The target was a DUF3630 family protein from Leptospira, possibly a single domain of it.

Target sequence: MLNKYMEVIISSKSDLVTFNLVAKLLLQNFEIEFISKTNGLDQSYYDFIFQKNKYTLHREHFIGISLLYEIENEDIVQLVKKIKNNILE

Starting minibinder sequence: GLSPEEKKRAEEVEELAKKVAKKVRKEPAFKTPEGAKEAHNLLRKALERMIADPSIPLTASAVVREMIKKVKNPEYKKALEKVLKEVEKEE

Predicted complex (target, then binder):
Amino acid sequence: MLNKYMEVIISSKSDLVTFNLVAKLLLQNFEIEFISKTNGLDQSYYDFIFQKNKYTLHREHFIGISLLYEIENEDIVQLVKKIKNNILE
Amino acid sequence: GLSPEEKKRAEEVEELAKKVAKKVRKEPAFKTPEGAKEAHNLLRKALERMIADPSIPLTASAVVREMIKKVKNPEYKKALEKVLKEVEKEE
């Protein structure tokens, strides 16, 4: 049995301006800090810990902006809804 | 620069690659941060190859086959082979 990772797509946009807005909304709505930030031309990976679990905010050209994680919880679901309501697709 | 025909092909390959990306990312192997990075890199290589070679058909199965040619990790290869079979059934 491999992993139980899940992906939720936040936006189909993949530009850095939109990505930075999503990252800012994460910081503003939860007491988190990014423990790892990787930015490239085509991809970005920002890792954070929330309620003792690791999440990765991912940006790449073909999918857009998504959140990758193993542990589902209701607070993350509501955060994603809030972020989607605050950005343009 | 690119001709109108080359620009059109690049756009068609781009849209096709986006559709394939969604199918590939459904596989558990590609949902980890490391797997997602690899899927992106393989798909980028497939897109570049298909734009450069007009003899490659504009199909989802062709995209996946190009990804399989470049993959080195057996786990990712097995996952892509599963995607290939699924895509071929839909075609």

All structures and outcomes described here were predicted by computation, and none was measured in an experiment.

The first step, P33A in the binder's helix 2, was predicted to be strongly deleterious. The proline had rested against target Y5 and T56, and with alanine the binder could not be placed reliably. Its ring may have both supplied a nonpolar surface and stiffened the start of the helix. The starting design remained the current lead.

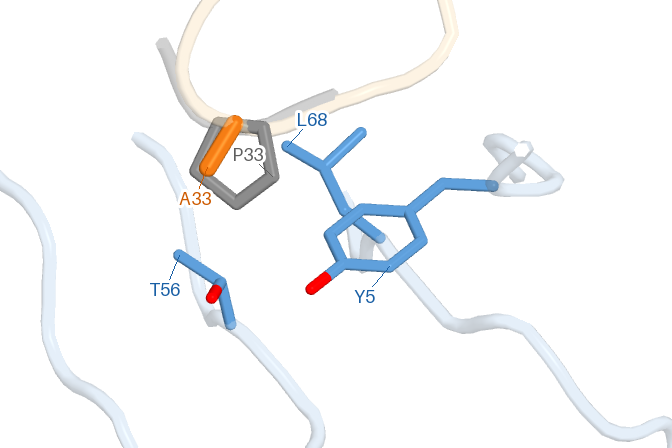
Binder swap P33A, with the old side chain in gray, the new one in orange, and target Y5, T56 and L68 in blue. These views use one predicted model apiece and draw its polar contacts as dashes; the text follows the consensus of the predictions, so the two can differ.

With E14Q, in helix 1, the design ranked worse, and the swap was dropped. The glutamate had hydrogen-bonded to target H61 and lain against it, whereas glutamine kept only the hydrogen bond. Since the two side chains are nearly the same size, the histidine may have preferred a negatively charged partner.

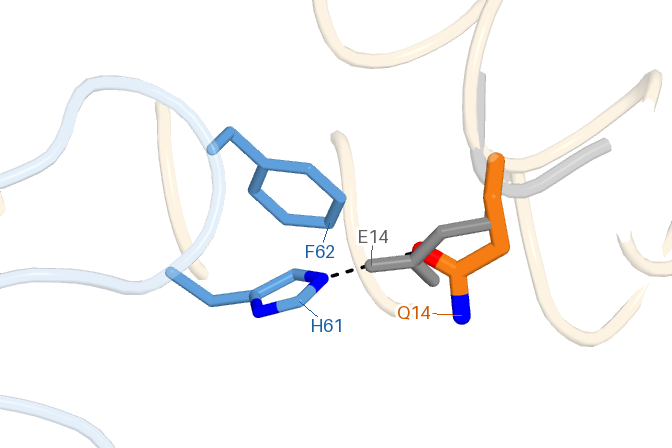
Binder swap E14Q beside target H61 and F62.

K18R, a turn further along helix 1, was predicted to be neutral. Both side chains leaned on target F62, and arginine added a hydrogen bond to the backbone of target H61, while binder H40 gained contact with target D42. The extra contacts brought no evident advantage, and the lysine stayed.

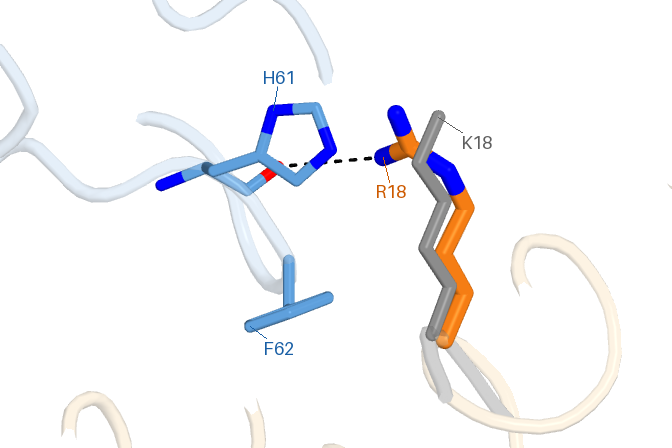
Binder swap K18R with target H61 and F62.

The swap A36Q, in helix 2, ranked far worse than the current lead. Alanine had only grazed target Q43, Y45, H58 and L68, yet glutamine left no dependable model of the complex. A longer, polar side chain may have been hard to accommodate against these strands, so a light contact need not signal free space.

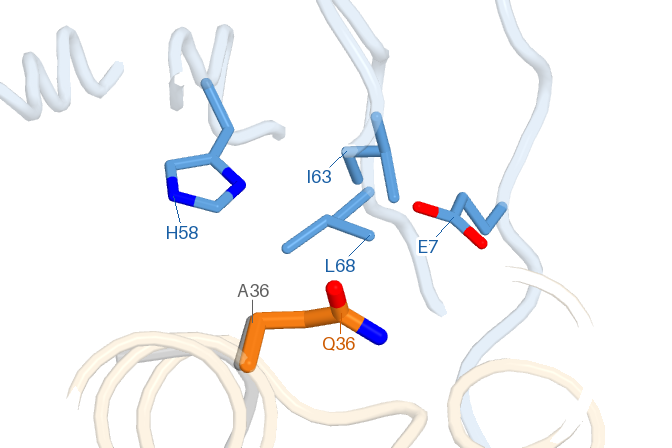
Binder swap A36Q among target E7, H58, I63 and L68.

The next step combined E14L and K18R in helix 1 with E75Q in helix 4, and was predicted to be deleterious. Binder L14 lay against target F62, giving up the glutamate's hydrogen bond to target H61. Binder R18 stayed on F62, and Q75 brushed target L2 where the glutamate had made no lasting contact. Because K18R alone had been neutral, the loss at H61 was a plausible cause, though it was not isolated.

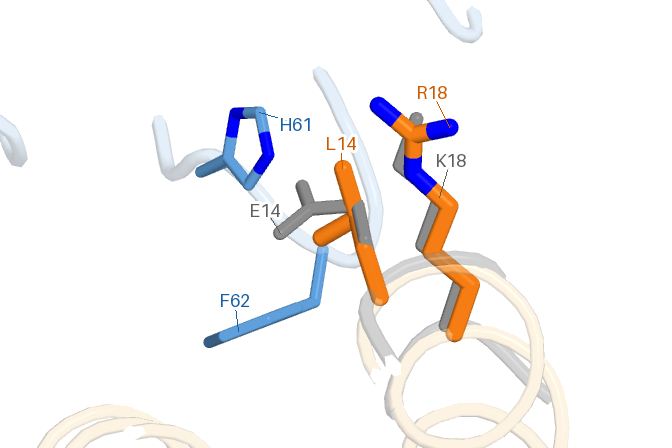
Binder swaps E14L and K18R near target H61 and F62.

A21M in helix 1, together with K31M and T32M in the following loop, ranked worse. Binder M21 kept the alanine's contacts with target F62 and I63, and both loop positions still touched target Y5. Binder position 32 lost target N3, while binder H40 gained target D42. These small shifts did not clearly explain the decline, and the current lead stood.

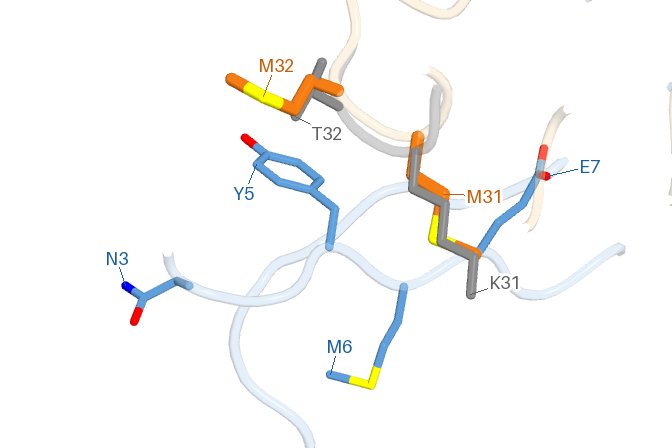
Binder swaps K31M and T32M with target N3, Y5, M6 and E7.

R25L in helix 1, with A36L and R44K in helix 2, was predicted to be strongly deleterious. No trustworthy binding arrangement emerged. Binder R25 had formed salt bridges with target E7 and E60 and a hydrogen bond to target H58, none of which a leucine side chain can make, and binder R44 had paired with target D42. Lost charge pairing or crowding at binder position 36 could have been responsible.

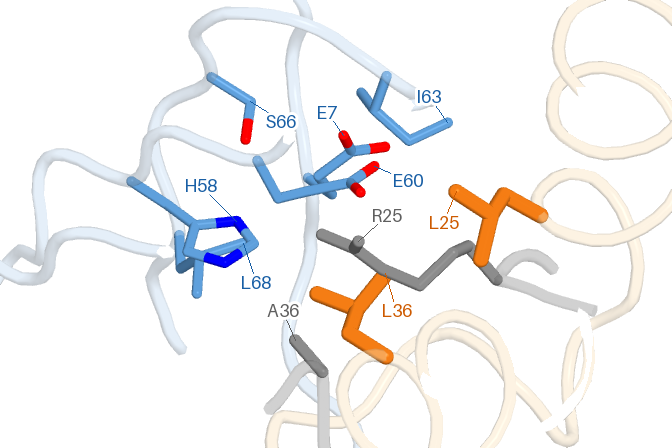
Binder swaps R25L and A36L with target E7, H58, E60, I63 and their neighbors.

A step bringing K31Y to the loop and K37Y and R44Y to helix 2 ranked far worse. The original side chains had lain along target Y5, Y45 and F62, respectively, but the variant could not be positioned with confidence. Lysine and arginine can drape their flexible stems over aromatic rings. The stiffer tyrosines may have fitted poorly, and none could replace the salt bridge to target D42.

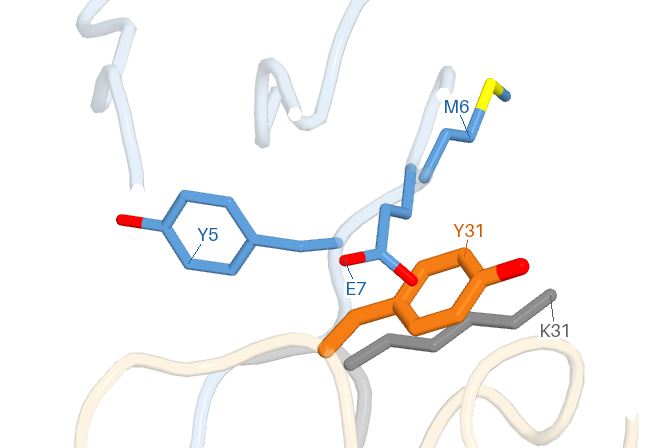
Binder swap K31Y beside target Y5, M6 and E7.

For A21L in helix 1, joined by H40S and R44Y in helix 2, the predicted effect was strongly deleterious. All three original residues had touched target F62, and binder H40 had also hydrogen-bonded to target E60. Without a reliable model of the variant, the cause stayed unclear, although every combination that replaced binder R44 fared very poorly.

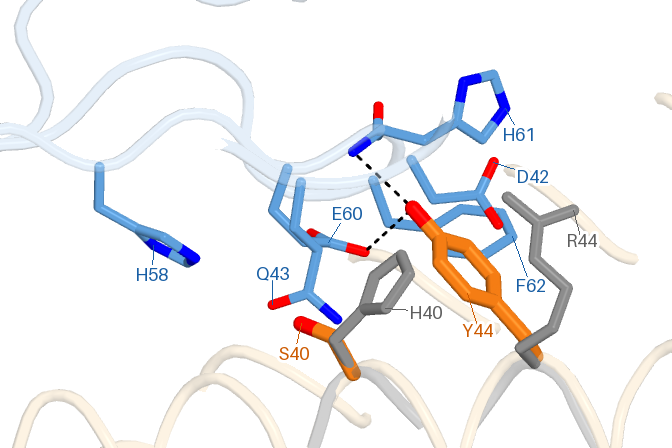
Binder swaps H40S and R44Y with target residues including D42, Q43, E60 and F62.

L47M, in helix 2, ranked about level with the current lead and was not adopted. Methionine touched target F62 as leucine had, suggesting that either nonpolar side chain suited the ring. Elsewhere, binder K18 gained contact with target H61, and binder R25 lost its hydrogen bond to target H58.

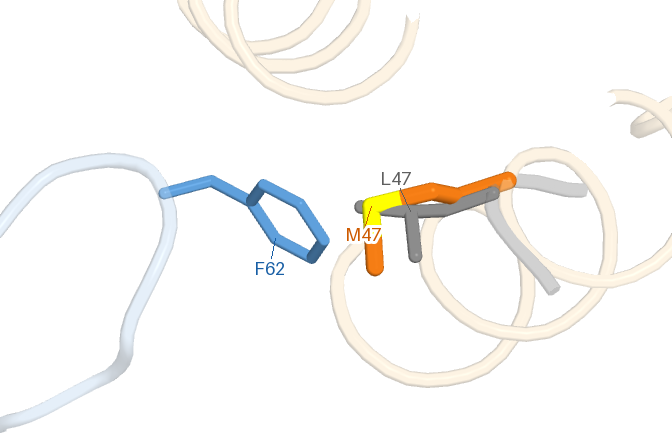
Binder swap L47M next to target F62.

Together, A36M and L43Y in helix 2 and E75Y in helix 4 were predicted to be strongly deleterious. The binder's placement became uncertain. Binder L43 had sat against target F62 and binder A36 close to the target's strands, so added bulk at either site may have disturbed the fit. Binder E75 had had no steady partner on the target to lose.

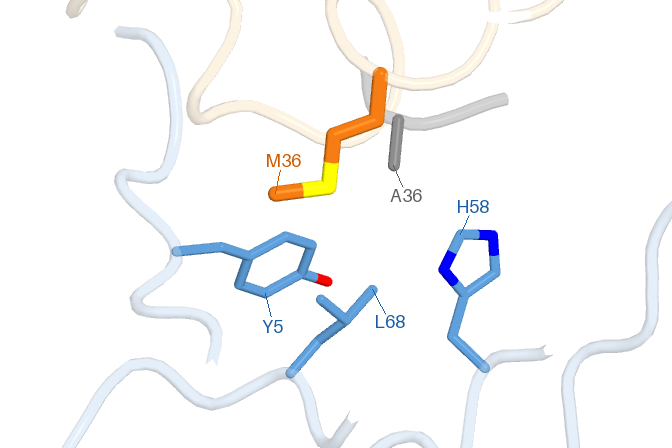
Binder swap A36M with target Y5, H58 and L68.

The design carrying K18M in helix 1 and A36W and L43I in helix 2 ranked worse. Binder M18 and I43 still met target F62, the tryptophan reached target E60 and I63, and binder K31 gained a backbone-to-backbone hydrogen bond with target Y5. However, binder A21, R25 and P33 lost their respective interactions with target I63, E60 and T56. A large residue could thus be housed at position 36, but apparently at a cost to the surrounding interface.

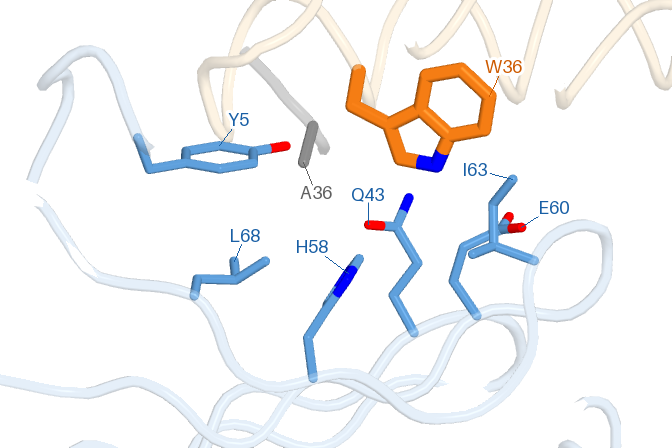
Binder swap A36W amid target Y5, Q43, H58, E60, I63 and L68.

H40G, in helix 2, was predicted to be strongly beneficial and became the current lead. Histidine had pressed against target Q43, E60 and F62 and hydrogen-bonded to E60, whereas glycine scarcely reached them. Binder K37 gained a backbone hydrogen bond to target Q43, and binder R25 gained a hydrogen bond to target S66 while losing its salt bridge to E60. Although glycine usually destabilizes a helix, removing the side chain may have let this one settle more comfortably on the target.

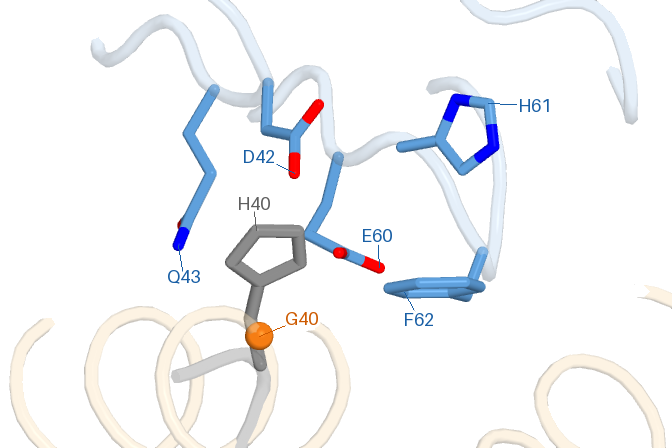
Binder swap H40G with target D42, Q43, E60, H61 and F62.

On that background, A17G in helix 1 with A36E and L43M in helix 2 ranked far worse. No convincing complex was obtained. Binder A17 and L43 had both bordered target F62, and binder A36 had skimmed target Q43, H58 and L68. A charge in that confined spot, poorer packing around F62 or a more flexible helix 1 could each have contributed.

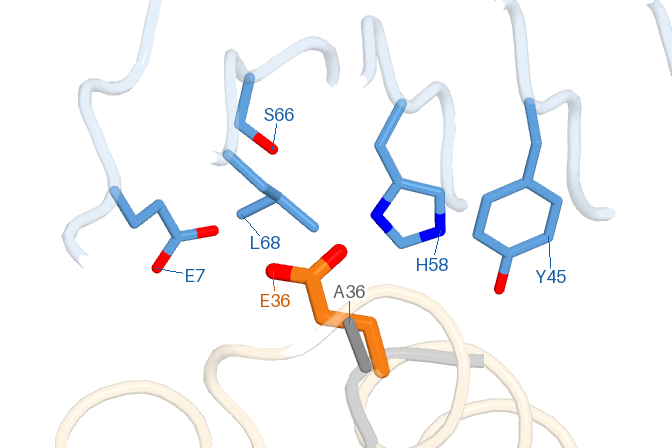
Binder swap A36E, overlaid on the earlier design's pose, with target E7, Y45, H58, S66 and L68.

R25M in helix 1, with K37R and A39R in helix 2, ranked better, and all three swaps joined H40G in the current lead. Binder M25 gave up the arginine's polar bonds and nestled against target E7, I9 and I63. Binder R39 formed salt bridges with target E7 and E60, where alanine had made no steady contact. Binder R37 kept the lysine's contacts with target Q43 and Y45 and added a backbone hydrogen bond to Y45.

Nearby, binder A36 gained a backbone hydrogen bond to target Q43, binder N41 lost its bond to that residue, and binder P33 parted from target T56. Arginine at position 39 seemed to take over the charge pairing, freeing position 25 for nonpolar contact, but no swap could be credited individually.

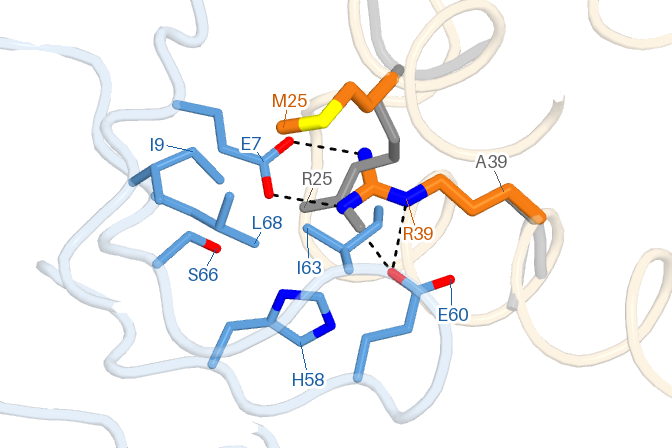
Binder swaps R25M and A39R with target residues including E7, I9, E60 and I63.

A17S in helix 1, K31Y in the loop and N41H in helix 2 were jointly predicted to be strongly deleterious. Binder S17 still touched target F62, Y31 spread from target Y5 onto M6 and E7, and H41, like the asparagine, only brushed target Q43. Binder G40 gained a backbone hydrogen bond to target E60, but binder T32 lost target N3 and binder A36 lost its bond to Q43. Those losses, or a hydroxyl beside F62, may have mattered, though the contacts did not explain so large a drop.

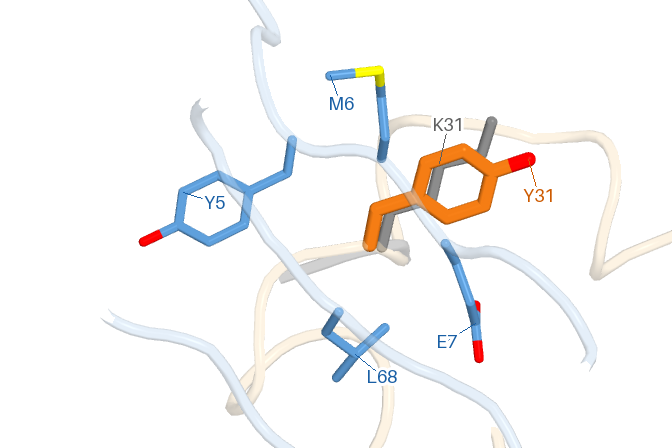
Binder swap K31Y alongside target Y5, M6, E7 and L68.

The best design overall carried R25M, K37R, A39R and H40G. It ranked far better than the start, and its interface was predicted with confidence.

Its sequence was: GLSPEEKKRAEEVEELAKKVAKKVMKEPAFKTPEGARERGNLLRKALERMIADPSIPLTASAVVREMIKKVKNPEYKKALEKVLKEVEKEE

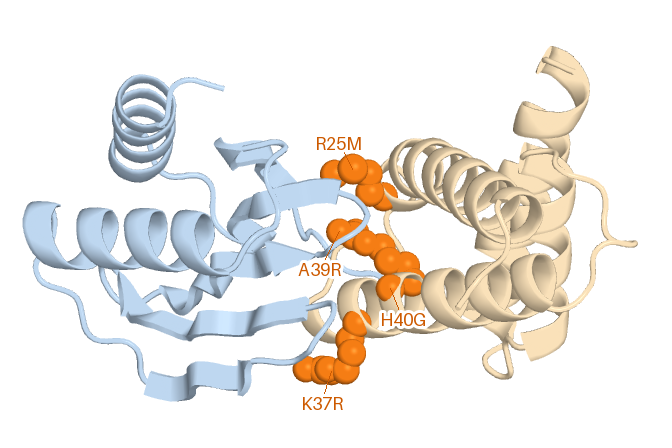
The whole final complex, with the target in pale blue, the binder in pale orange and side chains that differ from the start as orange spheres.

The predictions favored a binder that surrounded target F62 with nonpolar surface, supplied by small A17 and A21, aliphatic L43 and L47, and the stems of K18 and R44. Arginine at binder position 18 and methionine at 47 were tolerated without gain. Around this patch, the preferred partners were charged: binder E14 for target H61, binder R44 for target D42, and binder R39 for target E7 and E60. Alongside R39, a methionine at binder position 25 suited target I9 and I63, and a long basic residue at 37 suited target Y45. Binder P28, K31, T32 and P33 held the target segment containing N3 and Y5.

The predictions also favored very small residues where helix 2 crossed the target's strands, namely glycine at 40 and alanine at 36. The clearest things to avoid were enlarging binder A36, trading P33 for alanine and neutralizing E14. Replacing binder R44 or K31 also accompanied poorer rankings, though only in combinations that left the cause uncertain.